Variants of a nanobody against a GntR-family regulator

Our target was a GntR-family transcriptional regulator from the Terrabacteria group, possibly just one domain of it: MIQISYQDPRPIYEQVRDAYRQQILAGVLEPGVQLPSVRELSSRLAVNPNTIQRAYRELEQEGCISSVRGKGSFVADVSGAAEARRRELFERFDQLVHELESLGVTPAELGQRVGGGEG

Our starting binder was a nanobody of 121 residues: QVQLVESGGGMVQPGGSLRLSCAASGFTFSDYAMSWVRRAPGKGPEWVSTIYTWLYVKSYADSVKGRFTISRDNAKNTLYLQMNSLKPEDTALYYCARDNYDDNDPYLDHWGQGTQVTVSS

In silico complex, binder last:
């Protein structure tokens, strides 16, 4: 079950989208599971149905869910794409790190930027 | 205004390869799932492949799995379809299409004019 916060500065539709996105990536919602209907979720969260429709539409654009006309919205298996995307991003990260080191940036400086805003 | 312009079609022999491109303008390309759809002579449209946003999830029609590869370059606002091991039944007009982002119902809301692919001996 997802929750929203009116104290969170993000629009409600983003909170709903992000909450489902997180649950799908973490495997909490398994592929093939049906999401609540727009009417059911909007009633449960006490929000405008259009807000839920927007969140579901964005999840569809990301491939996190797929809609079957007359049946509902279902969780997709994104694990392979997530692994491929992580691999691609680490390759780009390694290239940037190499260039920074060639300019004299030390491993300690790199670690501080990644591991701590508190530096 | 939304524009989608396909290119890269042509005539090839069976077993050959082609790479289709679709140049997109007039919208934030990276926000949209994008599809290839084809229309064979005398037939209705047949969905070929979709590439999604964020994680670049990809899906394919069974008839093209393992032979076609969809990709996108968001920096160049360009969608691609690499077509290998082409067969005569792949002969069609190939369209680049945009999935509707701003409506509550999914559908392909903008299409290009298409690029012709002809596979024959």
């Amino acid at each position: 079950m997802i929750q929203i916060s009116y104290q969170d500065p993000r629009p409600i539709y983003e909170q709903v989208r992000d909450a489902y996105r997180q649950q799908i990536l973490a495997g909490v919602l398994e592929p093939g599971v049906q999401l609540p209907s727009v009417r059911e979720l909007s009633s449960r969260l006490a929000v405008n149905p259009n807000t839920i429709q927007r969140a579901y539409r964005e999840l569809e654009q990301e491939g996190c869910i797929s809609s079957v006309r007359g049946k509902g919205s279902f969780v997709a298996d994104v694990s392979g794409a997530a692994e491929a995307r992580r691999r691609e991003l680490f390759e780009r990260f390694d290239q940037l790190v190499h260039e920074l080191e060639s300019l004299g940036v030390t491993p300690a400086e790199l670690g501080q930027r990644v591991g701590g805003g508190e530096g | 205004q939304v524009q989608l312009v396909e290119s890269g079609g042509g005539m090839v022999q069976p077993g050959g390869s082609l790479r289709l491109s679709c140049a997109a303008s007039g919208f934030t390309f990276s926000d949209y799932a994008m599809s290839w759809v084809r229309r064979a002579p005398g037939k209705g449209p047949e969905w070929v492949s979709t590439i999604y946003t964020w994680l670049y999830v990809k899906s394919y029609a069974d008839s093209v799995k393992g032979r076609f590869t969809i990709s996108r370059d968001n920096a160049k606002n360009t969608l691609y379809l690499q077509m290998n091991s082409l067969k005569p039944e792949d002969t069609a007009l190939y369209y680049c299409a945009r999935d509707n982002y701003d409506d509550n119902d999914p559908y392909l809301d903008h299409w290009g004019q298409g690029t012709q692919v002809t596979v024959s001996s």

The site was mostly helical, and I number residues sequentially along each chain, without an antibody scheme. Target Q61 formed hydrogen bonds with binder A33, in CDR1, and T53, in CDR2. Also in CDR2, Y52 lay over target Q61, E62 and G63, and W54 nestled against target R21, L25, E62 and C64. Binder L55, Y56 and V57 together covered the target's V78, A81, A82 and R85.

The structures and binding effects were all computed rather than measured, and they may be mistaken. Each round made substitutions in the best binder so far, which I call the reference.

1. With D99S/D105G, predicted affinity was far higher than at the start. In CDR3, S99 gained a backbone hydrogen bond to target Q61, which D99 had only grazed, and G105 brushed target S67. Shedding negative charge near a site containing target E60 and E62 may have helped. This became the reference.

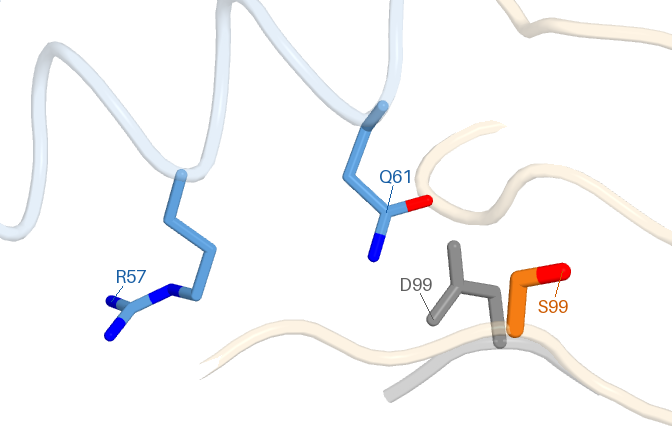
D99S beside target R57 and Q61, with the old side chain gray, the new one orange and target residues blue. Each close-up shows one of several predicted models, with close polar atoms joined by dashes; the text follows the consensus of the predictions, so the two can differ.

2. The Y32N/A33G/T53D mutant was expected to bind far less avidly than the reference. It had no reliable pose, so we can reason only from the old contacts. Binder A33 and T53 had both hydrogen-bonded to target Q61, and an aspartate at 53 might have been repelled by neighboring target E62.

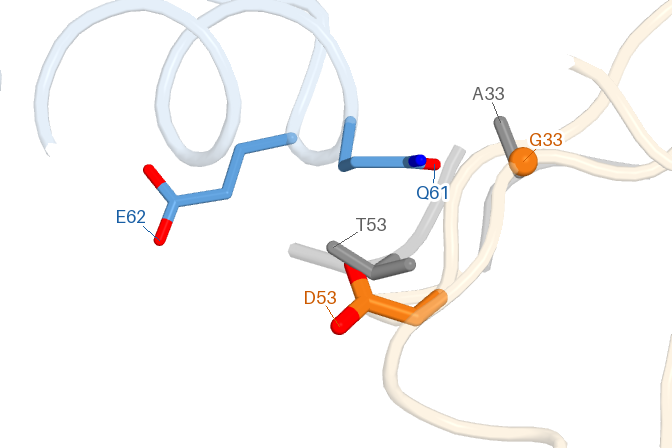
T53D and A33G laid onto the reference pose, with target Q61 and E62.

3. In the model, Y32R/W54R/V57G made the binder far less sticky, and its placement was uncertain. Arginine at 54 would put a positive charge near target R21, while glycine at 57 would remove the side chain that had met target V78 and A81.

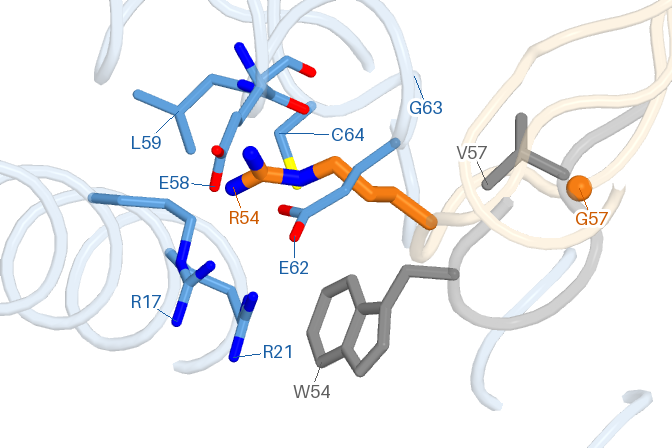
W54R and V57G overlaid on the reference pose, with target residues including R21, E62 and C64.

4. Next came Y52R/T53G/V57G, which greatly diminished predicted binding. No convincing complex emerged. CDR2 had given up the ring covering target Q61 through G63 and acquired glycines, which plausibly loosened the loop as well as thinning its contact surface.

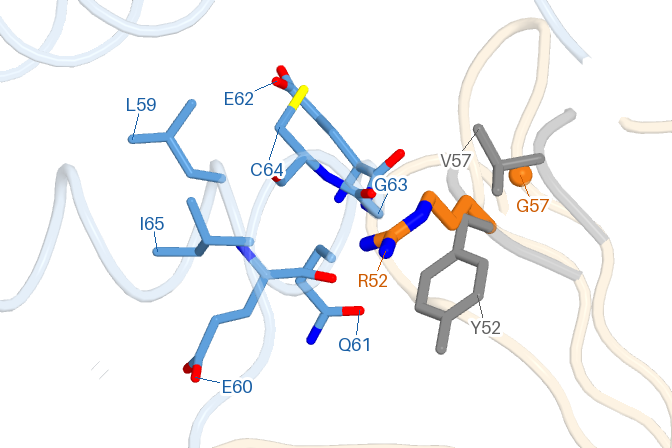
Y52R and V57G on the reference pose, with target L59 through I65.

5. For D31I/Y52L/G105Y, computed affinity was far below the reference's, with no dependable pose. Binder D31 and G105 had only skimmed the target. Leucine may have replaced the flat Y52 ring poorly, or CDR3 may not have accommodated a bulky residue at 105.

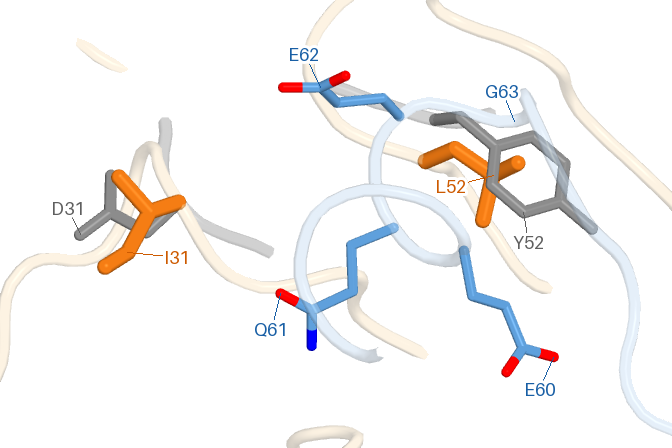
Y52L and D31I with target E60 through G63.

6. The Y52F/N104E/G105Y mutant was predicted to bind far less avidly, and could not be placed with confidence. Phenylalanine kept the ring at 52, and binder N104 had scarcely touched target R69, so lost contacts explained little. As in the previous round, G105Y was a suspect, but again position 52 had changed too.

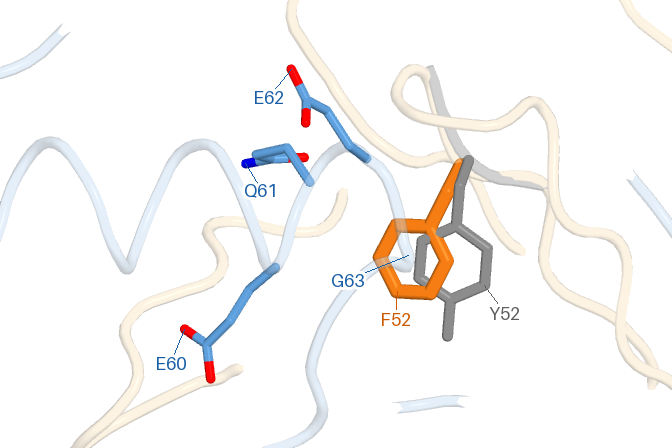
Y52F on the reference pose, with target E60 through G63.

7. A33H/T53S/P106E left the modelled binder far less sticky, with its pose unresolved. Histidine may have crowded the spot where the binder's A33 backbone met target Q61. Serine kept threonine's hydroxyl but lacked its methyl, and losing proline could have relaxed CDR3.

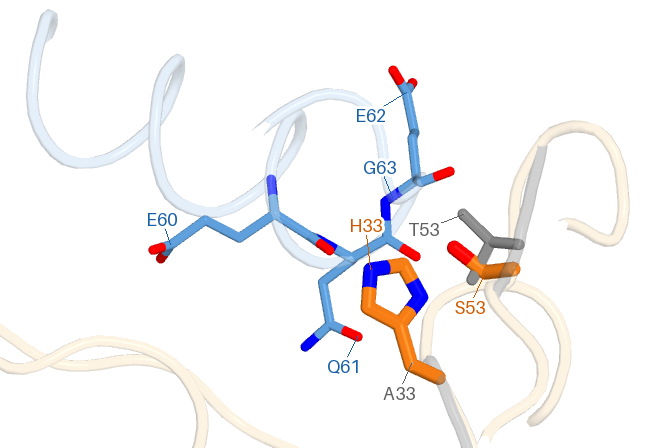
T53S and A33H overlaid on the reference pose, with target E60 through G63.

8. With Y52K/T53G/W54F, predicted binding fell steeply, and no trustworthy structure resulted. These adjacent CDR2 residues had gripped target Q61 through C64 and reached target R21 and L25. Because they changed together, this round alone could not say which mattered.

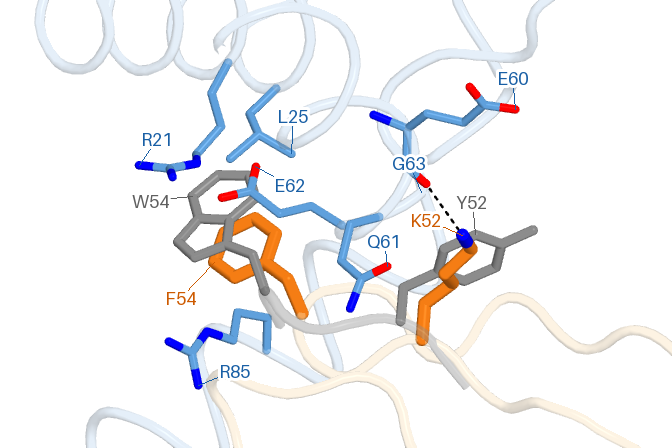
W54F and Y52K with target residues including R21, L25, E60 and Q61.

9. The A33N/Y52T variant's computed affinity was far lower, and its position on the target was unclear. Both binder sites had contacted target Q61. Asparagine may have been too large at 33, and threonine too short to cover what Y52 had covered.

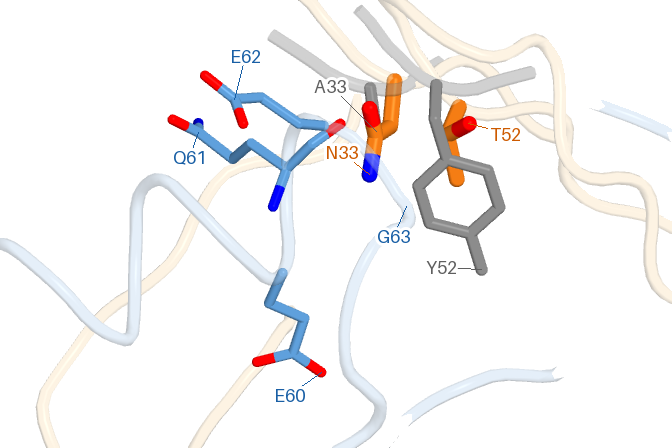
Y52T and A33N with target E60 through G63.

10. The S99A/D103I/N104D mutant was expected to bind about as well as the reference. Binder A99 kept the backbone hydrogen bond to target Q61, so that bond did not need serine's hydroxyl. Binder I103 lost the hydrogen bond to target Q53, while D104 settled against target R69, perhaps offsetting the loss. The reference stayed.

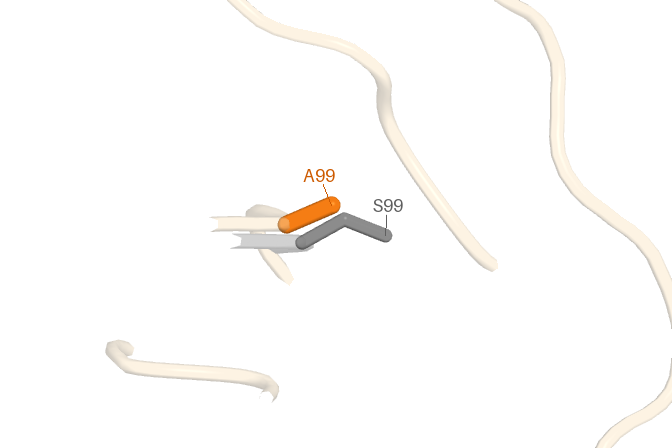
S99A, with no target residue near enough to draw.

11. Y32L/Y101E/D103S made the binder less sticky in the prediction. Binder Y101 had rested on target E60 and Q61, and glutamate now put a like charge beside E60. Binder S103 also lost the bond to target Q53. These costs apparently outweighed gains that included binder L32 against target Q61 and a hydrogen bond from binder N100 to target R57.

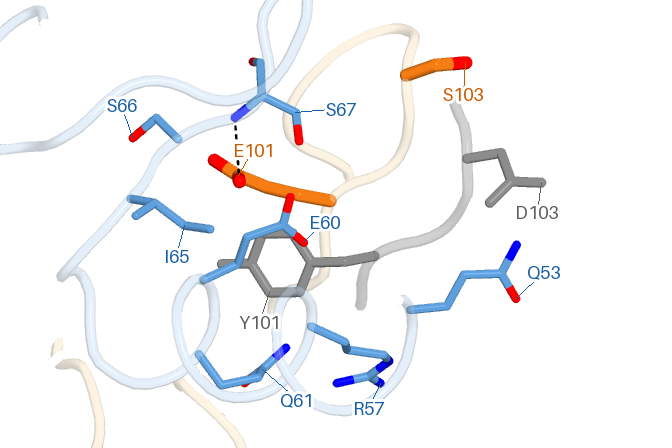
Y101E and D103S with target residues including Q53, R57, E60 and Q61.

12. Then came Y52K/W54F/N104D, which enhanced predicted binding and became the reference. Binder K52 retained tyrosine's contacts and added a hydrogen bond to the backbone of target E60. The smaller F54 ring lost target C64, D104 lay against target R69, and T53 gained a hydrogen bond to the backbone of target E62. Round 8 had shared Y52K/W54F, which suggests T53G was the trouble there, although N104D also differed.

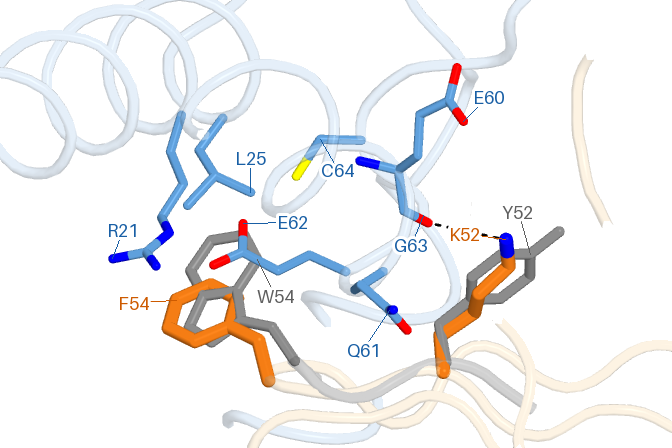
W54F and Y52K with target R21, L25 and E60 through C64.

13. For T53Y/S99T/D104R, predicted affinity was far below the new reference's, with no credible pose. Tyrosine was probably too bulky where binder T53 had approached the target backbone, and arginine at 104 would face the like charge of target R69.

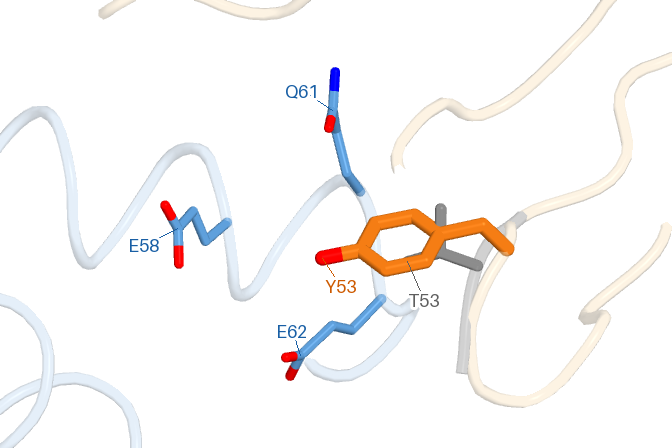
T53Y with target E58, Q61 and E62.

14. The T53L/F54L/Y101D mutant was computed to bind far less avidly. Its geometry was uncertain, but leucine lacked both the hydroxyl of binder T53 and the ring of F54. Aspartate at 101 may also have repeated the charge conflict with target E60.

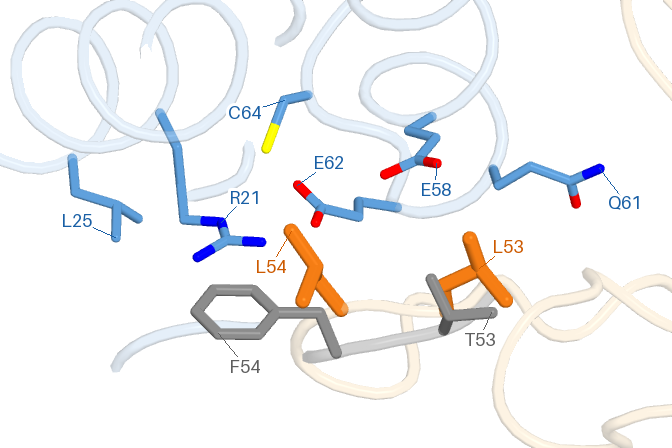
F54L and T53L on the reference pose, with target residues including R21, L25, Q61 and E62.

15. D31Y/Y56S/Y101F rendered the modelled binder far less sticky, without a reliable placement. Serine would offer target R85 much less surface than binder Y56 had. Position 101 lost only a hydroxyl and position 31 gained bulk, but either could have contributed.

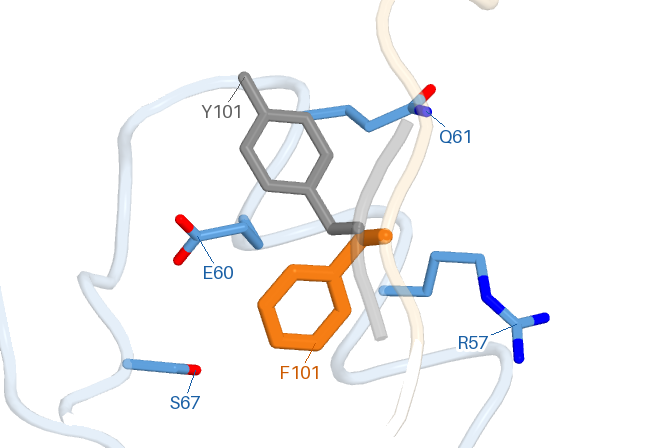
Y101F with target R57, E60, Q61 and S67.

16. With F54G/Y56L/Y101T, predicted binding was greatly diminished and the pose was undetermined. The binder had lost aromatic rings that lay against target R21, L25, R85 and E60 through E62, presumably stripping packing from across the site.

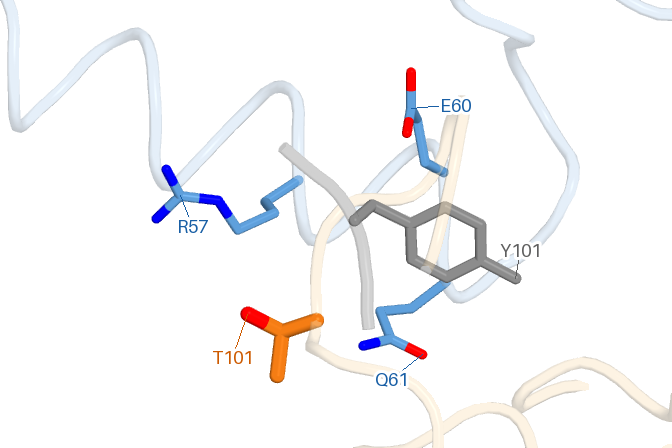
Y101T laid onto the reference pose, with target R57, E60 and Q61.

17. The A33S/K52Y/F54W variant's predicted affinity was higher, and it became the reference. Binder S33 kept its backbone hydrogen bond to target Q61 and added one from its side chain. The restored W54 reached target C64 again, although the bonds from binder positions 52 and 53 to the backbone of target E60 and E62 were lost. The new hydroxyl plausibly helped, but it was not tested alone.

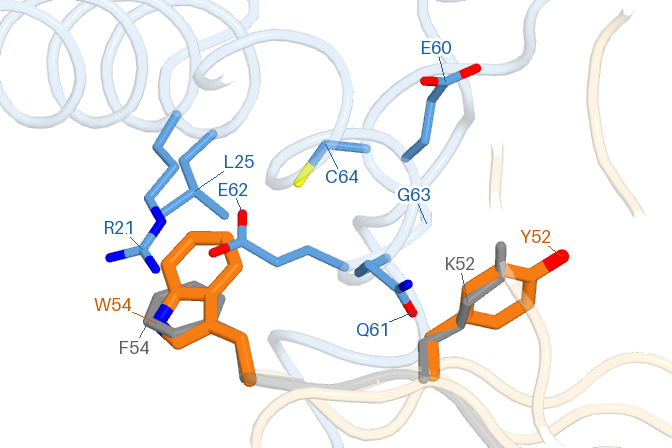
F54W and K52Y with target R21, L25 and E60 through C64.

18. The V57W/D102Q mutant was expected to bind far less avidly, and gave no convincing complex. Tryptophan may have overfilled the space binder V57 occupied against target V78 and A81. Binder D102 had only grazed target R57, though its charge might still have mattered.

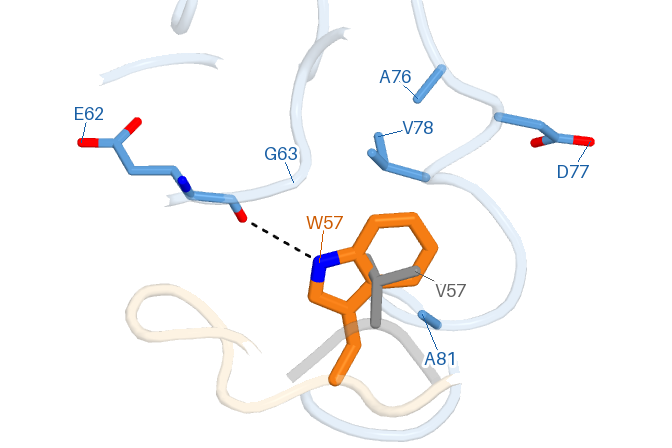
V57W on the reference pose, with target residues including V78 and A81.

The best design overall came from round 17, carried A33S/D99S/N104D/D105G, and was predicted to bind far better than the start: QVQLVESGGGMVQPGGSLRLSCAASGFTFSDYSMSWVRRAPGKGPEWVSTIYTWLYVKSYADSVKGRFTISRDNAKNTLYLQMNSLKPEDTALYYCARSNYDDDGPYLDHWGQGTQVTVSS

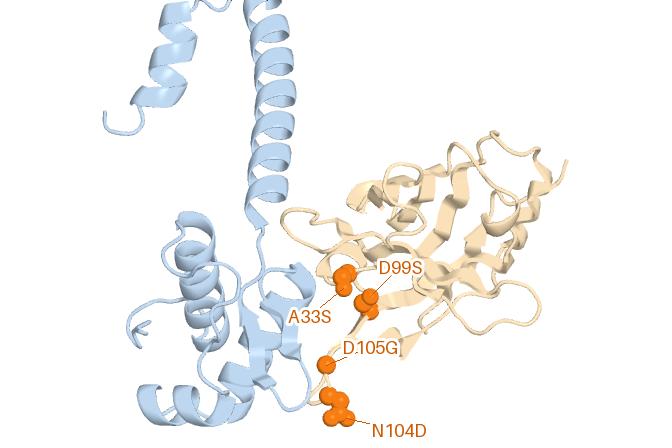
The whole final complex, with the target pale blue, the binder pale orange and side chains that differ from the start as orange spheres.

So what did this target want? In the final, confidently modelled interface, target Q61 was the hub, hydrogen-bonded by binder S33, T53 and S99. The predictions favored a small residue, serine or alanine, at binder positions 33 and 99, threonine at 53, and glycine at 105.

Around that hub they favored broad side chains: binder Y52 over target Q61 through G63, W54 against target R21 and L25, Y56 on target R85, and Y101 on target E60. Lysine at 52 with phenylalanine at 54 also served in one combination. Aliphatic binder L55 and V57 suited the target's V78 patch, and binder D103 and D104 formed salt bridges with target R57 and R69, respectively.

The predictions disfavored binders that replaced T53, put glycine into CDR2, placed large residues at 33, 57 or 105, or set like charges against target E60 or R69. Because substitutions always came in groups, each of these single-position preferences remains an inference.